# Substitutions in a minibinder against a Bacillota NUDIX domain protein

The target was a NUDIX domain-containing protein from Bacillota.

Target sequence: MNNLIRIGVGALVQDDCNRILLVKHGYRSYWYDRWILPGGMLEPGETLVDCAKREVFEETGLEVVIGPHLITFERIVKTETGVILHVVYVDFWARAIGGILAPGDDVGEAMWAKVEELSKLWPAIHEDTQIILRAANLLPLMHGDRDGDR

Starting binder sequence: MTIKELLEELKGATPEELILALFDPGFPRLIAEGPEAAADLVEFVEENYENPEEVLADIAMGVYFEMRRQGYTEDDVTEFFNKVEKKLRERQ

In silico complex, binder last:
Amino acid sequence: MNNLIRIGVGALVQDDCNRILLVKHGYRSYWYDRWILPGGMLEPGETLVDCAKREVFEETGLEVVIGPHLITFERIVKTETGVILHVVYVDFWARAIGGILAPGDDVGEAMWAKVEELSKLWPAIHEDTQIILRAANLLPLMHGDRDGDR
Amino acid sequence: MTIKELLEELKGATPEELILALFDPGFPRLIAEGPEAAADLVEFVEENYENPEEVLADIAMGVYFEMRRQGYTEDDVTEFFNKVEKKLRERQ
């Protein structure tokens, strides 16, 4: 029996060159060998925005301004008798405003990825990150003159 | 090394040390050995820690993500946990 609900907070960080920030966690991570957005678990006493800023800085060395909410989604795994996993993921738009990109702590790699090259990266991007990128209309929309189902 | 052998080596370990050991080779091994090994792990956590719920939540998250990484579906994960719960009931 598990009564814990965890909140994962992430940021779709953009720069002025139409790139997004991706990280690849190191050897001892659930996310190993897949590109994801920077982020991590909400700690008691911090706001969602402060969590996003903290996690981006800890993982990449970059300072960001957190913009509007982008998407909330969840992973819930149940048995017949209870809940065994409950994670709520909250992701924001964000922009880099300072710092020098340097992978930190458990992050093995970090990079700026050009939005126009995301289709080539797609197989190496984690499925949960793919959900977020679709919500941002990044992969199917190079011009974005109409909102689509892509 | 089996999950049982790993757990014998981890007597006296902190929850953090247990979780670290489960990342390599633990979660892949646990999934490969199946629900009986997972039941052993649950009992180890319940017997050795004052607040097992947080440790078990971390373990459940690890199993979920490792099974998904290996290509198992969410239904497969649910079935695995149902089998673990069944094994635990049979031991009572």

All structures were predicted, and every binding outcome was computed from them rather than measured.

## Helix 6 and the loop around binder F23

The first design introduced N82K into the starting binder, the initial template. In helix 6, N82 had packed against target T79 and hydrogen-bonded to the backbone of target E80. The variant's affinity was estimated to be lower than that of the template. No reliable binding pose emerged, so new contacts could not be assigned. In this template, the short amide may have helped to position the helix.

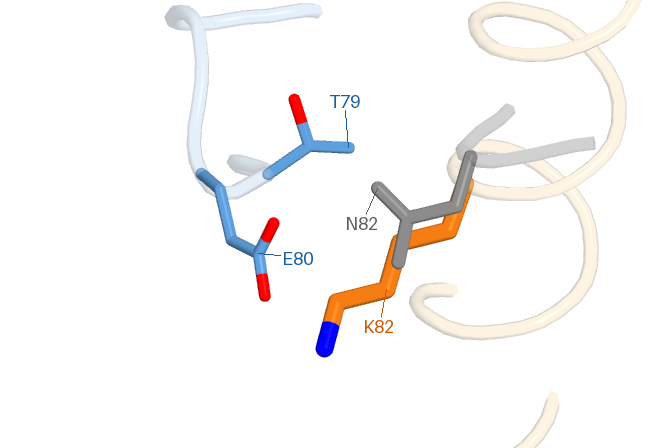
N82K beside target T79 and E80, with the old side chain in gray, the new one in orange and target residues in blue. The close-ups each come from a single predicted structure, whose polar contacts are dashed; the description keeps to bonds found in a majority of the models.

Next, F23Y, F81L and N82R were examined together. Loop residue F23 had rested on target R28, S29 and Y30, F81 on target I84, and N82 on target T79. Predicted binding was greatly diminished. The binder could not be placed with confidence, and the loss could not be traced to any one substitution.

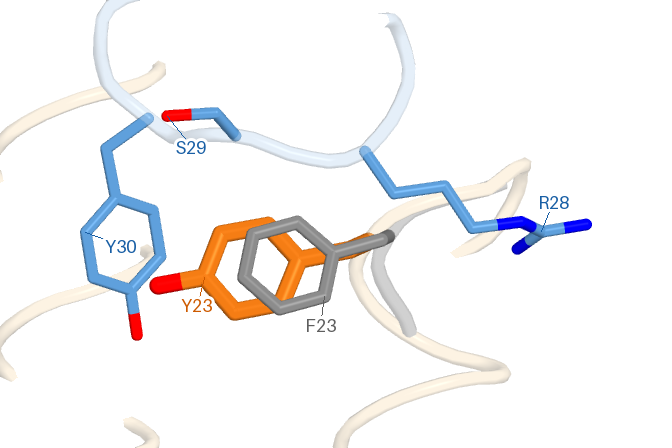
F23Y near target R28, S29 and Y30, with the variant laid onto the earlier design's pose.

F81L was then made alone, replacing the helix 6 ring that lay against target I84. Modelled affinity stood below that of the template. The pose was again uncertain. Leucine is hydrophobic but smaller than phenylalanine, and probably filled this site less well.

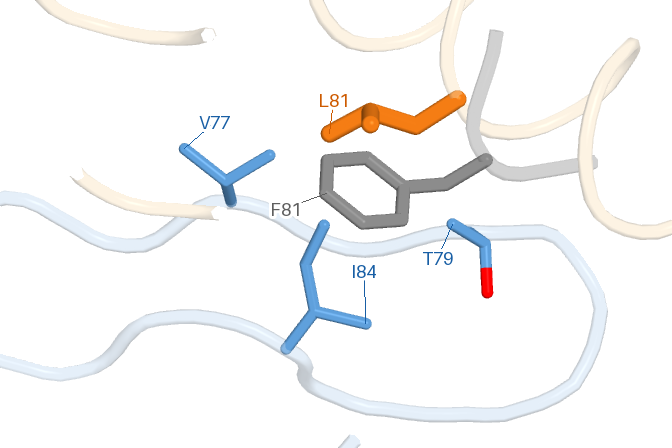
F81L with target V77, T79 and I84.

E74K reversed the charge of a helix 6 residue that had formed a salt bridge with target R75. The computed strength of binding shrank sharply, and no dependable pose was found. Lysine would face a like charge on the arginine, a likely cause of the loss.

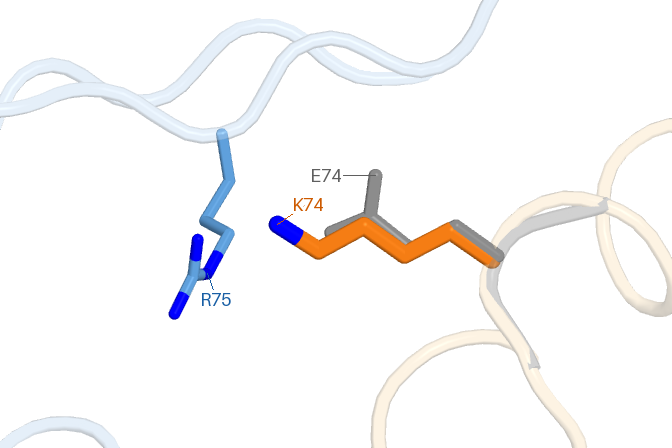
E74K beside target R75, with the variant laid onto the earlier design's pose.

## The interface periphery and helix 6

Y72K altered the loop between helices 5 and 6, where Y72 had made no persistent contact with the target. When it was applied, binding was predicted to strengthen, and this design became the template. K72 also lacked a steady partner, but binder E53 now packed against target L4, and binder M61 against target W31. Any benefit was presumably indirect, perhaps through the seating of helix 5.

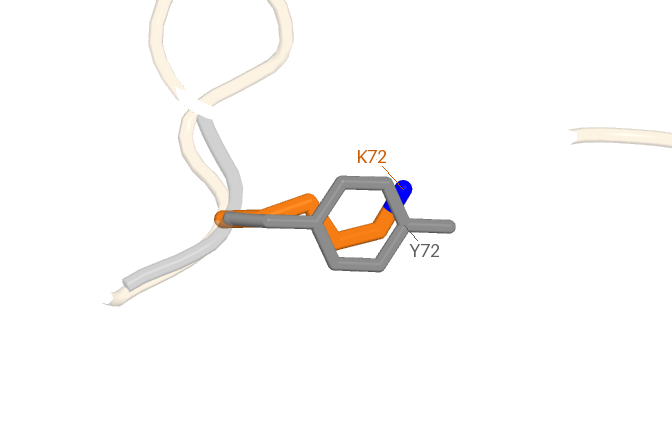
Y72K, with no target residue near enough to be drawn.

The next design paired E85A with L88Y in helix 6. E85 had hydrogen-bonded to target T79 and T81 and packed on T79, whereas L88 had no lasting contact. The pair shifted predicted binding unfavorably. A85 only grazed target T81, Y88 found no partner, and binder E53 left target L4. Removal of the carboxylate that bonded to the threonines was the likelier cause, although it was not tested alone.

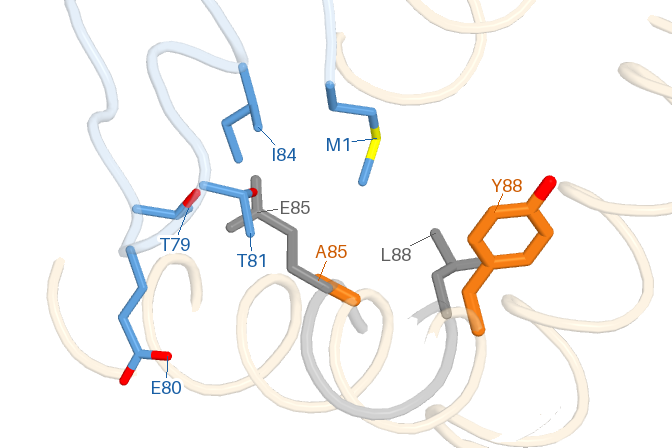
E85A and L88Y with target M1, T79, E80, T81 and I84.

N82Y replaced the asparagine that, in this template, packed on target T79 and E80 and bonded to the E80 backbone. Affinity was estimated to be far lower than the template's. Y82 kept only the packing on E80. Binder R89 gained a salt bridge to target E80, but binder E53 and F65 lost target L4 and W31, respectively. The bulky ring may have fitted poorly beside target T79 and disturbed more distant contacts.

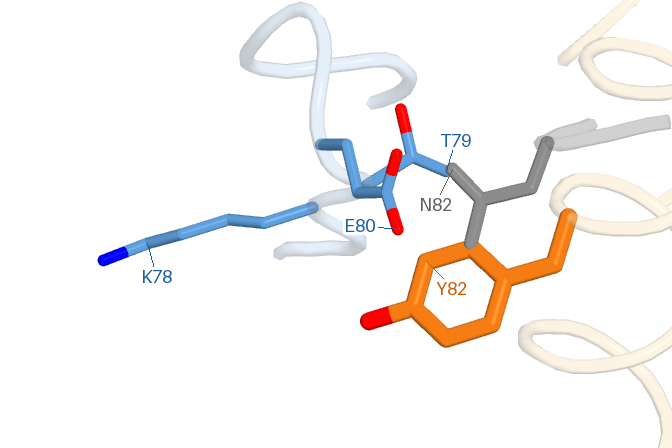
N82Y with target K78, T79 and E80.

## The two contact helices

R69L and T78A were examined together. R69, in helix 5, had packed on target Y32, while T78, in helix 6, had brushed target V77 and K78. Computed binding was much diminished. L69 merely skimmed target R34, A78 remained marginal, and binder A60 and M61 lost target I84 and W31, respectively. Leucine may have lacked the reach to lie against Y32, but the two effects were not separated.

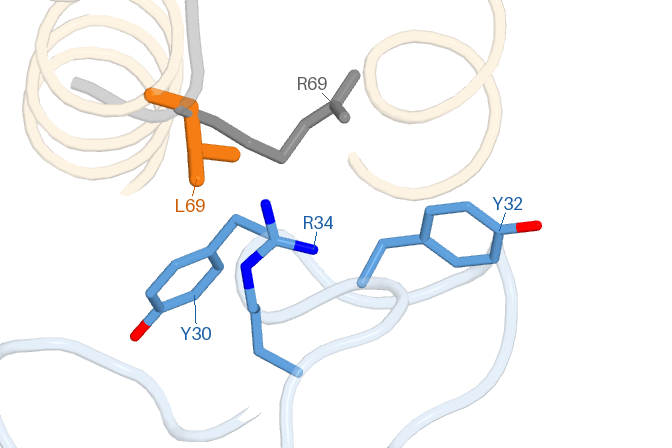
R69L with target Y30, Y32 and R34.

A60P was combined with R89L. A60, in helix 5, had sat against target I84, and R89, in helix 6, had only lightly touched target T81. Predicted affinity stood far below that of the template, with no trustworthy pose. Proline lacks the amide hydrogen needed within a helix and may have distorted helix 5, though R89L could also have contributed.

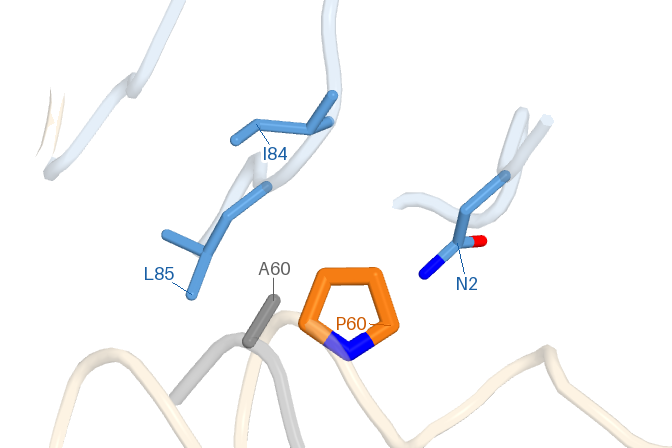
A60P with target N2, I84 and L85.

F81P substituted the helix 6 phenylalanine that packed on target I84. The modelled strength of binding fell. P81 still reached I84, but the binder shifted: its F23 left target S29 and Y30, its E53 left target L4, and its E16 met target Y27 and the like-charged D106. As with leucine, a smaller side chain seemed a poor replacement for the ring, and proline may also have bent the helix.

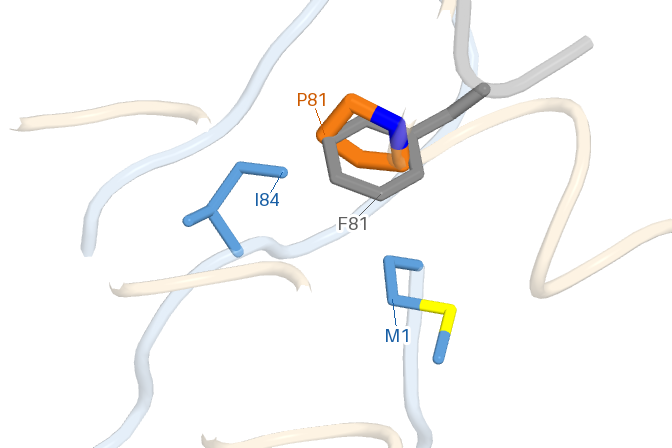
F81P with target M1 and I84, with the old binder laid onto the new pose.

Y64W enlarged a helix 5 residue that lay on target V77 and L85. With it, binding was expected to weaken. W64 retained both partners and added target R75, yet binder E53 and R69 lost target L4 and Y32, respectively. The larger indole may have gained local packing at the expense of fit along the rest of the helix.

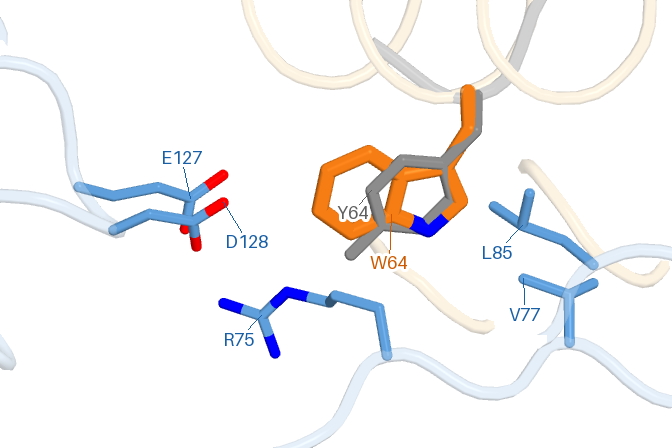
Y64W with target R75, V77, L85, E127 and D128.

D58Y, E74Q and F81Y were introduced together. D58, in helix 5, had formed a salt bridge with target R6 and a backbone hydrogen bond with target Y30. E74 had paired with target R75, and F81 had rested on target I84. The combination moved predicted binding steeply downward and left the pose unresolved. Removing the acidic partners of both arginines was a plausible cause, although no substitution was isolated.

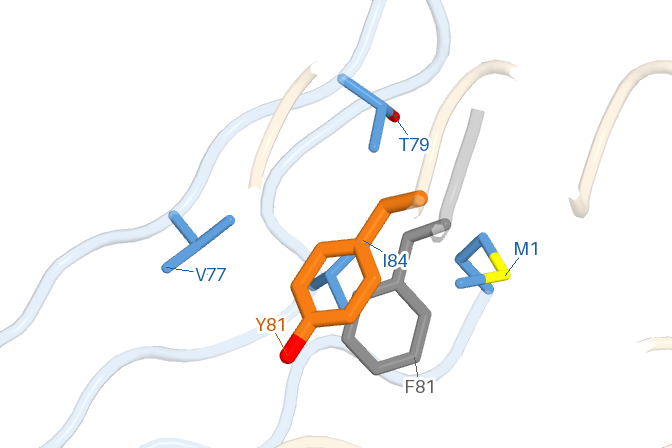
F81Y with target M1, V77, T79 and I84.

## Helix 5 and its flanking contacts

L56Q and F65E both lay in helix 5. L56 had grazed target N2, and F65 had packed on target Y30, W31 and H126. The variant's affinity was estimated to be higher than the template's, and both substitutions were carried forward. Q56 stayed marginal. E65 kept Y30 and hydrogen-bonded to H126, despite lying near the like-charged target D128. Binder R69 gained a hydrogen bond to the Y30 backbone, while binder E53 and M61 lost target L4 and M41, respectively. The new polar bonds may have outweighed the lost packing, but neither substitution could be credited alone.

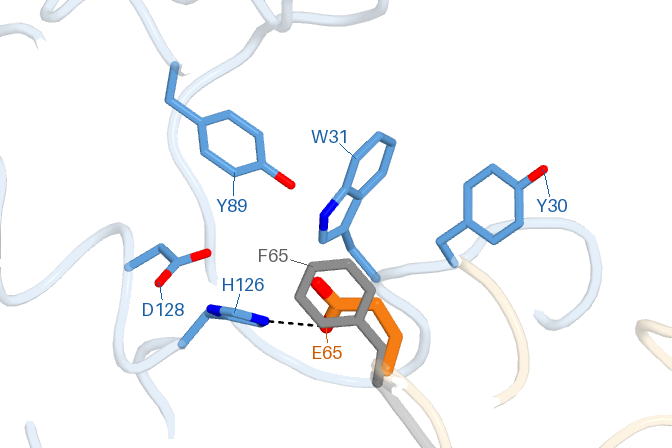
F65E with target Y30, W31, Y89, H126 and D128.

N82K was examined again in this template, where N82 still packed on target T79 and E80 and bonded to the E80 backbone. Predicted binding was essentially unaffected, and the template was retained. K82 kept only T79, and binder E53 gained target N2. The backbone bond thus appeared dispensable here. The contacts did not explain why lysine had been costly in the starting binder.

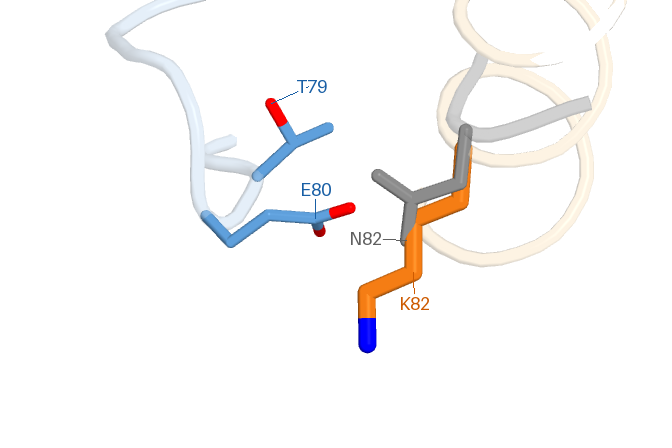
N82K with target T79 and E80.

Another design combined P28K, A57V and N82K. P28, in helix 3, had no stable target contact, A57, in helix 5, had packed on target L4, and N82 had engaged target T79 and E80. Computed affinity stood above that of the template, and all three were kept. K28 hydrogen-bonded to target Y32, V57 covered target L4 and R6, and K82 lay on target T79. Binder E53 regained target L4, while binder E85 lost its packing on target T81. Because N82K alone had made little difference, the gain probably came from the added reach of K28, the added bulk of V57, or both.

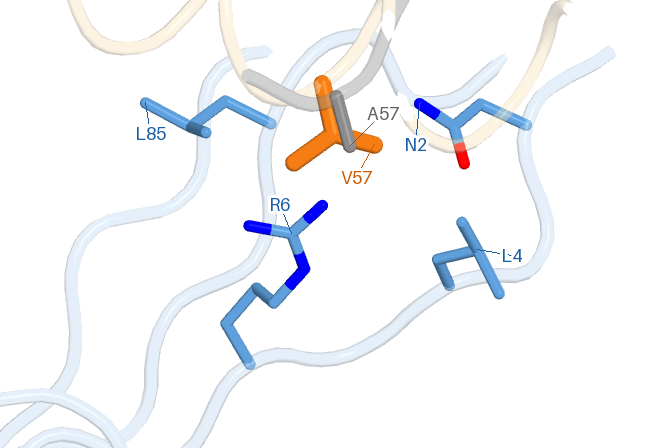
A57V with target N2, L4, R6 and L85.

## The assembled interface

This last design was the best overall, carrying P28K, L56Q, A57V, F65E, Y72K and N82K. Its interface was modelled with confidence, and it was predicted to bind far better than the starting binder.

Final binder sequence: MTIKELLEELKGATPEELILALFDPGFKRLIAEGPEAAADLVEFVEENYENPEEVQVDIAMGVYEEMRRQGKTEDDVTEFFKKVEKKLRERQ

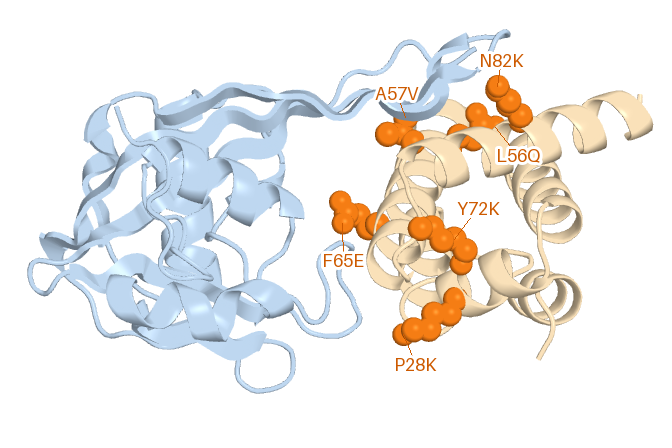
The final complex, with the target in pale blue, the binder in pale orange and side chains differing from the start as orange spheres.

The predictions favored an interface carried by helices 5 and 6. Its charge pairs joined binder D58, E74 and R68 to target R6, R75 and E127, respectively, although only E74 was tested alone. Packing was best served by F81 on target I84 and Y64 on target V77 and L85. The best design also placed small nonpolar residues at binder positions 57 and 60, M61 on target Y30, M41 and V87, and F23 on target R28 to Y30. Around these, it used long polar side chains: E65 toward target H126, K28 and R69 toward target Y32, and E85 toward target T79 and T81. Lysine was preferred to tyrosine at binder position 72, outside the contact surface.

The predictions argued against a positive charge facing target R75, a smaller residue at binder position 81, tryptophan at 64, tyrosine at 82, and proline within either contact helix.